# Substitutions in a minibinder against a MarR family regulator

The starting design is a helical minibinder of 74 residues, set against a MarR family transcriptional regulator from Rhodobacterales.

Target sequence: MNEGDTFRPDQDRPGVEAAPDTDGAVSLHELENSLGFLLRISQVRAYERFYAAFDEIGLRPGEFSVMWVILRNPGVRQGLLAETLGIKPAQMTKMIRRLEVQDRIRRIIPDDDRRSVRLYLTEGGEAFVRDHRDAFFGHDDYHNHGLSEAECRQLAHLLRRYSGVGRRDVD

Starting design: SQEEKNAKQVEELKRLIEEAKKYPELIEELMRELDKVLDDDNITDEQLALVDEGIPVIKEYLKRLREEERRRRQ

The predicted pose of the binder on its target:
Amino acid sequence: MNEGDTFRPDQDRPGVEAAPDTDGAVSLHELENSLGFLLRISQVRAYERFYAAFDEIGLRPGEFSVMWVILRNPGVRQGLLAETLGIKPAQMTKMIRRLEVQDRIRRIIPDDDRRSVRLYLTEGGEAFVRDHRDAFFGHDDYHNHGLSEAECRQLAHLLRRYSGVGRRDVD
Amino acid sequence: SQEEKNAKQVEELKRLIEEAKKYPELIEELMRELDKVLDDDNITDEQLALVDEGIPVIKEYLKRLREEERRRRQ
């Protein structure tokens, strides 16, 4: 009856609330090494940093990347842009309309191919990209995730290999 | 019902688009209302068509503002 102190944890009874010994922390075990999981949680963290940097100017995730690619590829087809950036067609449609409402892009539908929406930045869109490019490309630098500059370069290198991004550029 | 809500929103948006052609002070409200429509996960084709009708109204106003600012800077 008494020596239950040695076998009684100094915590709560093991019932339903005592089953997890990780009060306030959850052990992931092998999941910590899953590349799929790591990519998913890293995206969550990247979104948190994005919102911390850009919420006050109303920029939504993906919008700068869309404008950047249009700036570098004037006249890009909307379908190709969506495919290249991995954006679902319905989501791309809404993003493009939002950017049009903000007068940052314009759509051209060629007379000889009405299914081929072509995208260009407006003067305002070009100014927006120019004004915010350093902030955008810098908001996710090594100071923001505890990696050294060299580690960030290596991570980017490995991620390009993993995802296949950039192979079409060298081909 | 959702159909009644959508129909009411459509009629209100049509009215706002027409009024914003006449009253430039309504352009910011139009921009806000179009943004709300675009946030809907279940946007209808009719709602999207109204967004496409409102976009030129906004762009024309902004074009005039830029032209006025450009002339004042000369």

All structures and outcomes here are computed rather than measured, so real binding may differ.

The binder meets the target with its second and third helices and the loop between them. On helix 2, Met31 and Leu34 rest on target Val101, Leu38 lies against target Lys94, Arg97 and Arg98, and Asp35 and Asp39 form salt bridges with target Arg60 and Arg98. In the loop, Asp40 and Asp41 engage target Lys94.

On helix 3, Leu48, Val51 and Asp52 gather around target Arg97, with Asp52 also reaching target Arg107. Ile55 covers target Glu100 and Val101, while Lys59, Leu62 and Arg66 meet target Asp103. Each design below alters the binder and is compared with its parent, the best design up to that point.

Design 1. The substitution of aspartate 35 to tryptophan is predicted to lower affinity. In the parent, this helix 2 aspartate pairs with target Arg60 and Arg98, whereas the variant cannot be placed reliably on the target. A bulky, neutral ring is probably a poor replacement for a carboxylate beside these arginines. The starting design remains the parent.

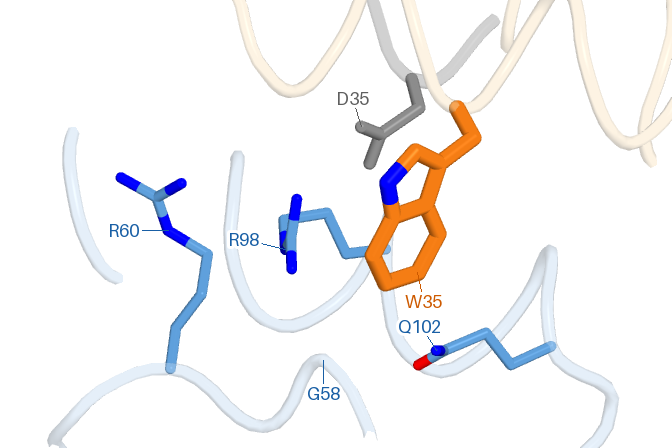
Aspartate 35 to tryptophan, with the old side chain in gray, the new one in orange and target residues, including Arg60, Arg98 and Gln102, in blue. Only one of the repeated predictions is pictured each time, with dashes for its possible hydrogen bonds; some don't hold up in repeat predictions, and the text doesn't count them.

Design 2. With leucine 48 to tryptophan, variant and parent are expected to bind about equally well. The leucine, on helix 3, lies against target Thr93 and Arg97, and the tryptophan keeps those neighbors while adding target Lys94. The site seems to have room for a large ring but little use for it, and the substitution is not kept.

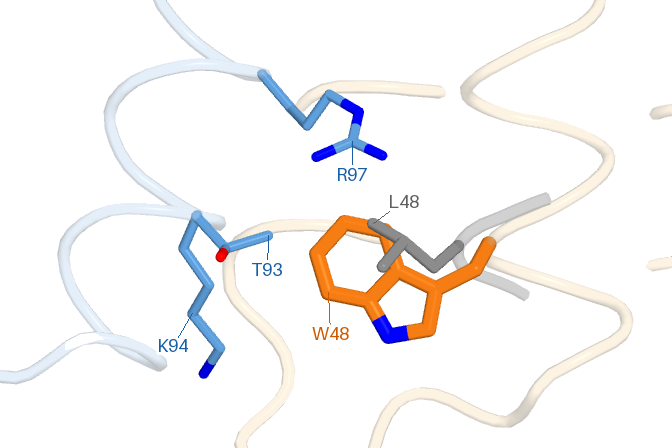
Leucine 48 to tryptophan, beside target Thr93, Lys94 and Arg97.

Design 3. For aspartate 52 to leucine, the model expects binding to fall sharply. The aspartate forms salt bridges from helix 3 to target Arg97 and Arg107, although it also sits near the like charge of target Glu100. With leucine, no dependable binding arrangement emerges. Losing the attraction to the arginines apparently outweighs any relief from repulsion, so Asp52 stays.

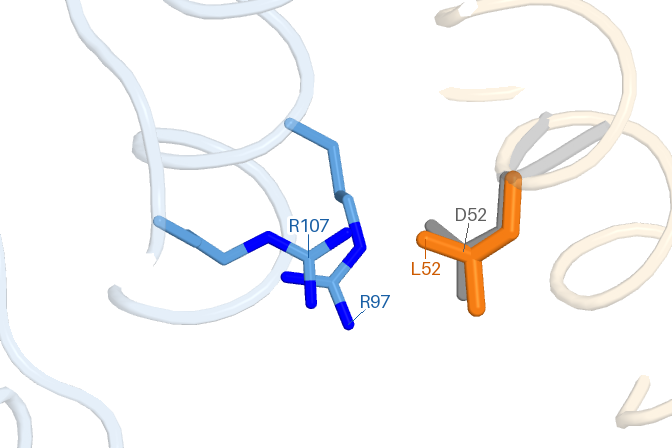
Aspartate 52 to leucine, overlaid on the parent's pose, with target Arg97 and Arg107.

Design 4. Combining leucine 38 to lysine with lysine 59 to glutamine is predicted to lower affinity greatly. In the parent, Leu38 nestles against target Lys94, Arg97 and Arg98. Lys59 lies on target Glu100, pairs with target Asp103 and hydrogen-bonds to the backbone of target Ile105. The variant's placement is uncertain. A new positive charge among basic residues is a plausible cause, but this design cannot separate the substitutions, and it is set aside.

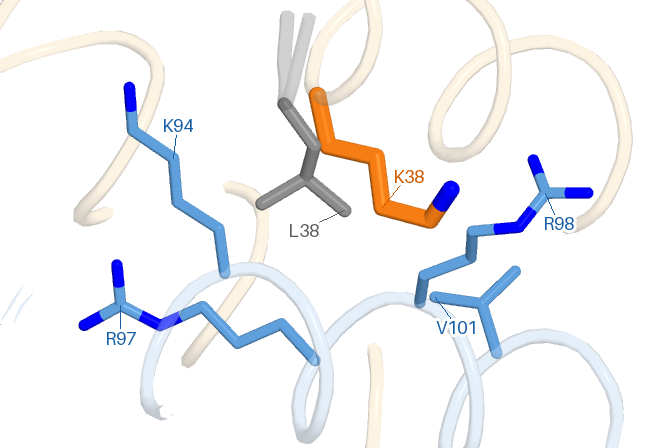
Leucine 38 to lysine, among target Lys94, Arg97, Arg98 and Val101.

Design 5. Against the parent, the aspartate 52 to glutamate variant is computed to bind more weakly. Glutamate keeps the salt bridges to target Arg97 and Arg107, but other contacts shift. Asp35 loses target Arg60, Val51 leaves target Arg97, Lys59 trades its bridge to target Asp103 for one to target Glu100, and Ile43 meets target Lys94. The extra methylene may nudge the binder out of its seat. The parent stands.

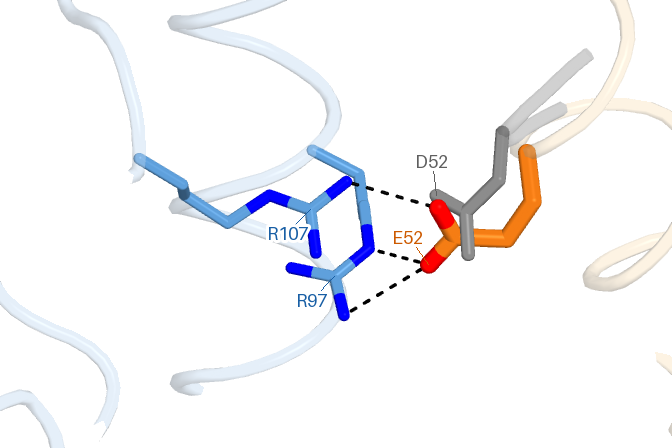
Aspartate 52 to glutamate, facing target Arg97 and Arg107.

Design 6. For methionine 31 to lysine together with lysine 59 to glutamine, the model expects binding to rise. Lys31 rests on target Val101, as the methionine did. Gln59 gives up the lysine's salt bridge and hydrogen bond and only grazes target Glu100, Asp103, Ile105 and Arg106, while Ile55 gains contact with target Arg97. These contacts do not clearly explain the gain, and neither substitution can take the credit alone. Both are carried into the new parent.

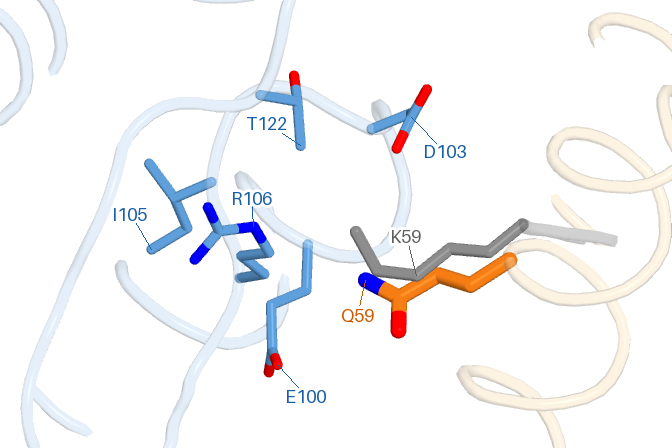
Lysine 59 to glutamine, near target Glu100, Asp103, Ile105 and Arg106.

Design 7. Changing aspartate 52 to glutamine is predicted to be strongly affinity-lowering. The parent's aspartate still bridges target Arg97 and Arg107, while the variant finds no convincing position on the target. An amide can form hydrogen bonds, but glutamine is both neutral and longer, which probably suits this arginine pair poorly. The substitution is dropped.

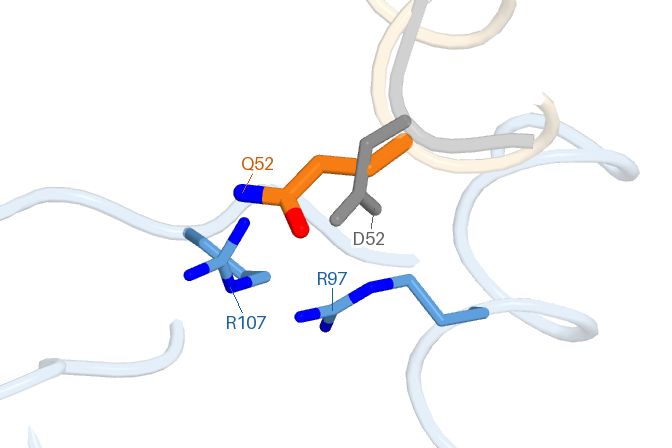
Aspartate 52 to glutamine, with target Arg97 and Arg107.

Design 8. With aspartate 35 to asparagine and aspartate 52 to glutamate, the variant is expected to bind far more weakly than the parent. Asn35 loses the salt bridge to target Arg98 and merely brushes that residue and target Val101 and Gln102. Glu52 retains its bridges, but Val51 again slips off target Arg97. The lost charge may add to the cost of glutamate seen in design 5, although the parents differ. Neither substitution is kept.

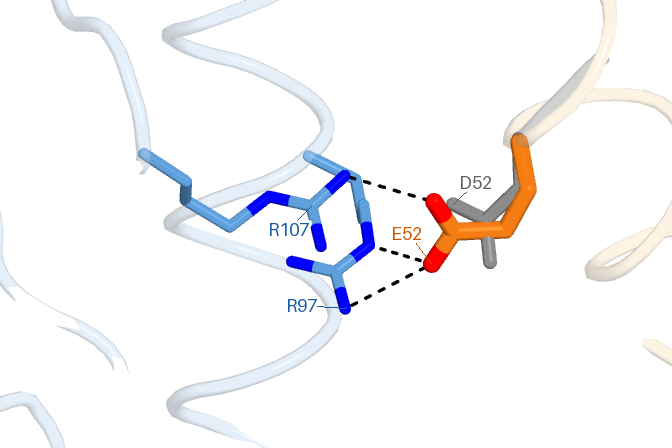
Aspartate 52 to glutamate, beside target Arg97 and Arg107.

Design 9. For lysine 31 to leucine, the model expects binding to fall. Both side chains reach from helix 2 to target Val101, so the contacts leave the difference unexplained. Lysine may be better able to lay its carbon chain on the valine while keeping a charged tip in water. Lys31 stays.

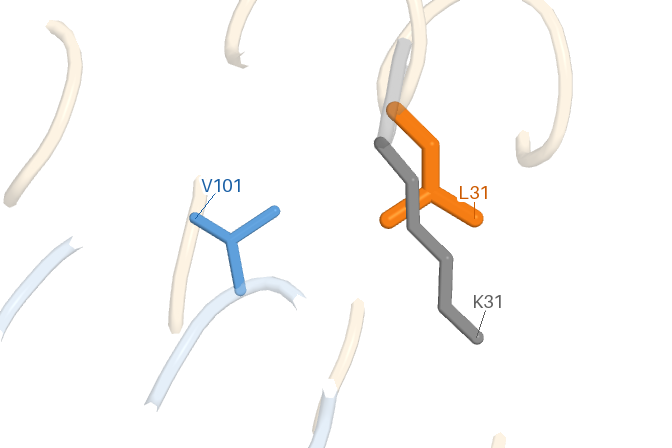
Lysine 31 to leucine, next to target Val101.

Design 10. The substitution of leucine 38 to arginine is predicted to cause a large loss of affinity. Leucine lies against target Lys94, Arg97 and Arg98, whose long stems offer nonpolar surface despite their charged ends. The arginine variant yields no trustworthy complex, plausibly because it brings bulk and positive charge into an already positive patch. The parent is unchanged.

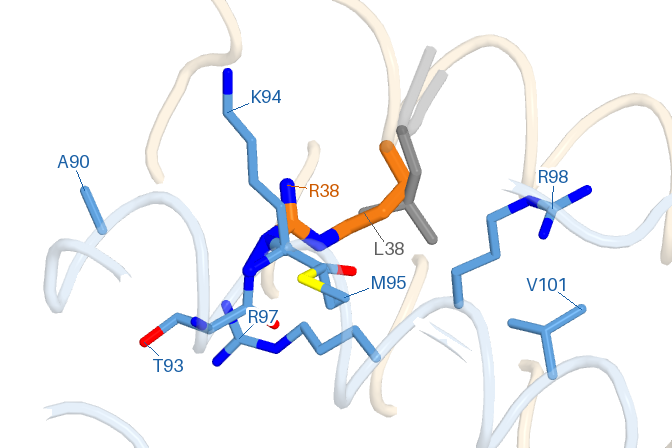
Leucine 38 to arginine, with target residues including Lys94, Arg97, Arg98 and Val101.

Design 11. Compared with the parent, a variant carrying valine 51 to glutamine and isoleucine 55 to tyrosine is computed to bind much more weakly. Both original helix 3 residues touch target Arg97, and Ile55 also covers target Glu100 and Val101. How the variant would sit is unclear. Added polarity, added bulk or both may spoil a close fit, and the pair is discarded.

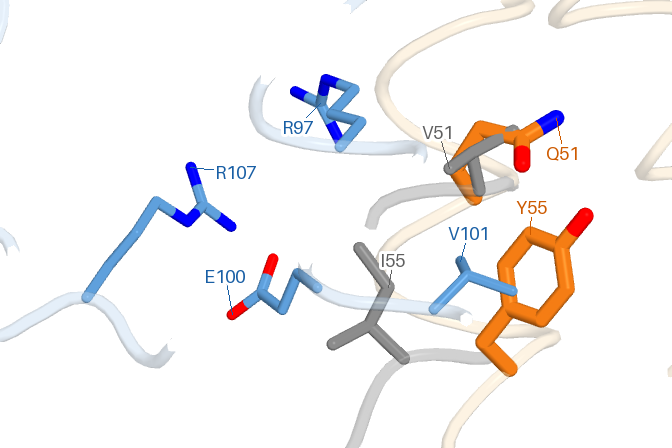
Valine 51 to glutamine and isoleucine 55 to tyrosine, with target Arg97, Glu100, Val101 and Arg107.

Design 12. For leucine 38 to lysine alone, the model expects binding to fall steeply. Leucine's fit against target Lys94, Arg97 and Arg98 gives way to a complex too uncertain to interpret. This substitution is thus enough for a loss like that in design 4. Because arginine behaves similarly, charge repulsion and lost nonpolar packing are likely causes. Leu38 remains.

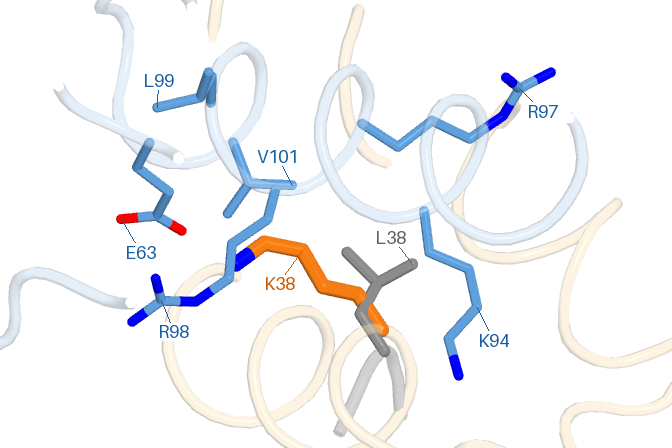
Leucine 38 to lysine, overlaid on the parent's pose, with target residues including Lys94, Arg97 and Arg98.

Design 13. Changing glutamine 59 to asparagine is predicted to reduce affinity. The glutamine, on helix 3, lightly touches target Glu100, Asp103, Ile105 and Arg106, whereas asparagine only skims Glu100. The amide is the same but the chain is a carbon shorter, which suggests that reach matters here. The parent keeps Gln59.

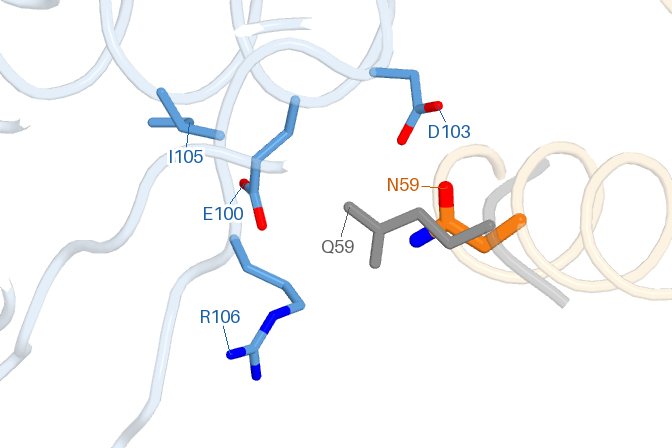
Glutamine 59 to asparagine, near target Glu100, Asp103, Ile105 and Arg106.

Design 14. With aspartate 40 to proline and leucine 48 to arginine, the variant is expected to bind far less tightly than the parent. Asp40 makes a backbone hydrogen bond with target Lys94 and Leu48 rests on target Thr93, but the variant has no reliable placement. Proline could distort the binder's loop, and arginine could be repelled by the basic target helix. Their effects cannot be told apart, and neither goes forward.

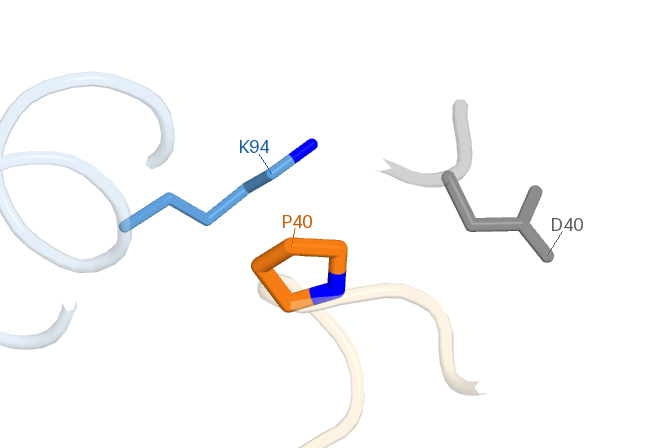
Aspartate 40 to proline, overlaid on the parent's pose, beside target Lys94.

Design 15. For aspartate 39 to alanine, the model expects binding to hold roughly steady. The salt bridge from helix 2 to target Arg60 dwindles to a faint touch, and Asp52 comes near the like charge of target Glu100. The lost bridge appears to contribute little, perhaps because target Arg60 lies in a loop that can adjust. The parent is retained.

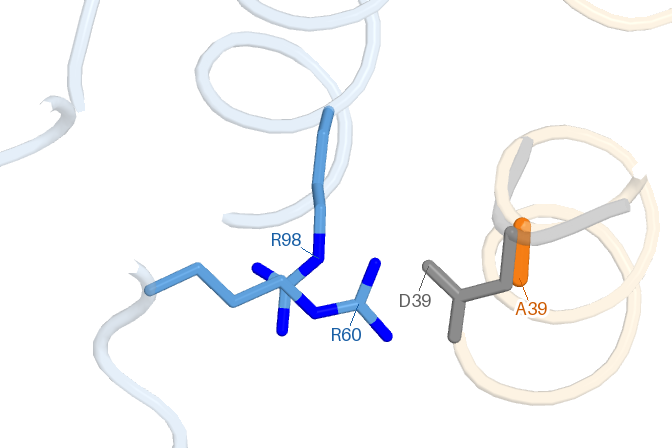
Aspartate 39 to alanine, with target Arg60 and Arg98.

Design 16. The substitution of aspartate 35 to glutamate is predicted to enhance affinity. Where aspartate forms a salt bridge with target Arg98, glutamate makes a hydrogen bond to target Gln102. The longer chain probably reaches a new partner while keeping negative charge near the basic patch, which tryptophan and asparagine cannot supply. This design becomes the parent.

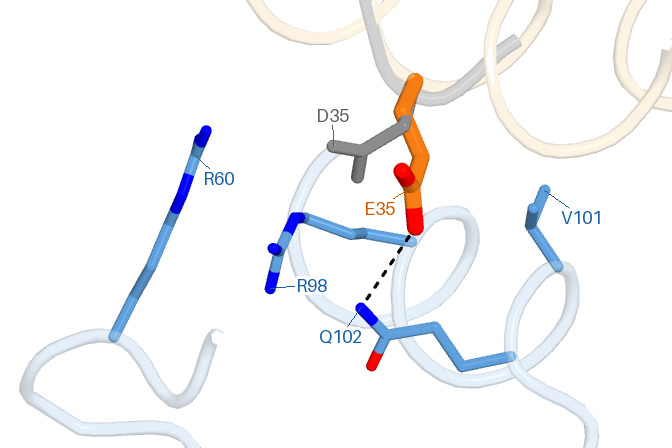
Aspartate 35 to glutamate, among target Arg60, Arg98, Val101 and Gln102.

Design 17. Set against this parent, the leucine 62 to alanine variant is computed to bind more tightly. Alanine still touches target Asp103, and nearby Ile58 now meets target Val101. Trimming a bulky nonpolar group beside a charged loop residue may let helix 3 settle closer. Ala62 is carried into the new parent.

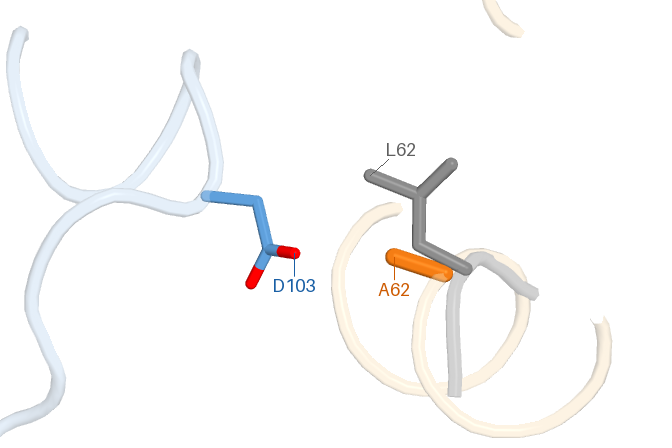
Leucine 62 to alanine, next to target Asp103.

Design 18. For aspartate 52 to alanine, the model expects binding to fall. The salt bridges to target Arg97 and Arg107 disappear, leaving only a glancing contact with Arg97. The loss is milder than with leucine or glutamine in earlier parents, possibly because alanine removes the charge without adding bulk. Asp52 is kept.

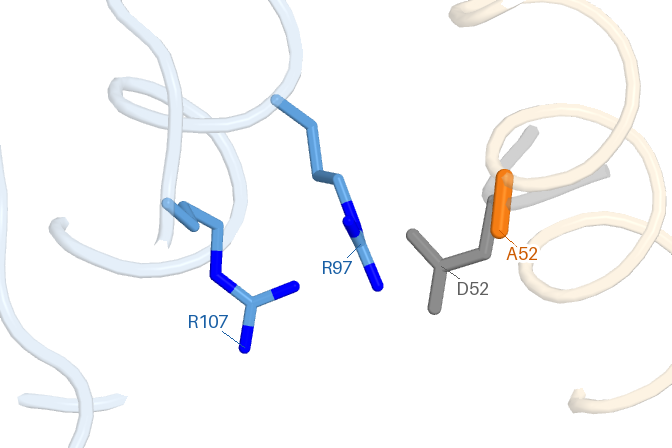
Aspartate 52 to alanine, facing target Arg97 and Arg107.

The best overall is design 17, which is predicted to bind far better than the start. It carries methionine 31 to lysine, aspartate 35 to glutamate, lysine 59 to glutamine and leucine 62 to alanine.

Final sequence: SQEEKNAKQVEELKRLIEEAKKYPELIEELKRELEKVLDDDNITDEQLALVDEGIPVIQEYAKRLREEERRRRQ

Its interface is modelled with confidence. In this complex, Glu35 pairs with target Arg98 and touches target Val101 as well as bonding to target Gln102. Gln59 hydrogen-bonds to the backbone of target Glu100 and Ile105, and the binder's Arg66 and Arg70 form salt bridges with target Glu123.

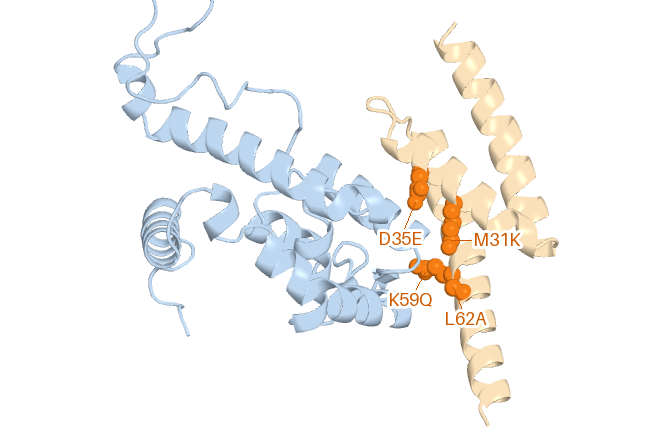
The whole final complex, with the target in pale blue, the binder in pale orange and the side chains that differ from the start as orange spheres.

For this target, the predictions favor a binder that lays nonpolar side chains along the helix bearing target Lys94, Arg97, Arg98 and Val101, with acids placed to meet the arginines. Length matters for these acids: aspartate is preferred at binder position 52 and glutamate at 35. Leucine suits position 38, and valine 51 and isoleucine 55 are favored, though tested only together. Elsewhere on the binder, the predictions prefer lysine to leucine at 31, glutamine to asparagine at 59 and alanine to leucine at 62, while tolerating alanine at 39 and tryptophan at 48. They argue against positive charge at 38, neutral residues at 35 or 52, larger and more polar residues at 51 and 55 together, and proline at 40 combined with arginine at 48.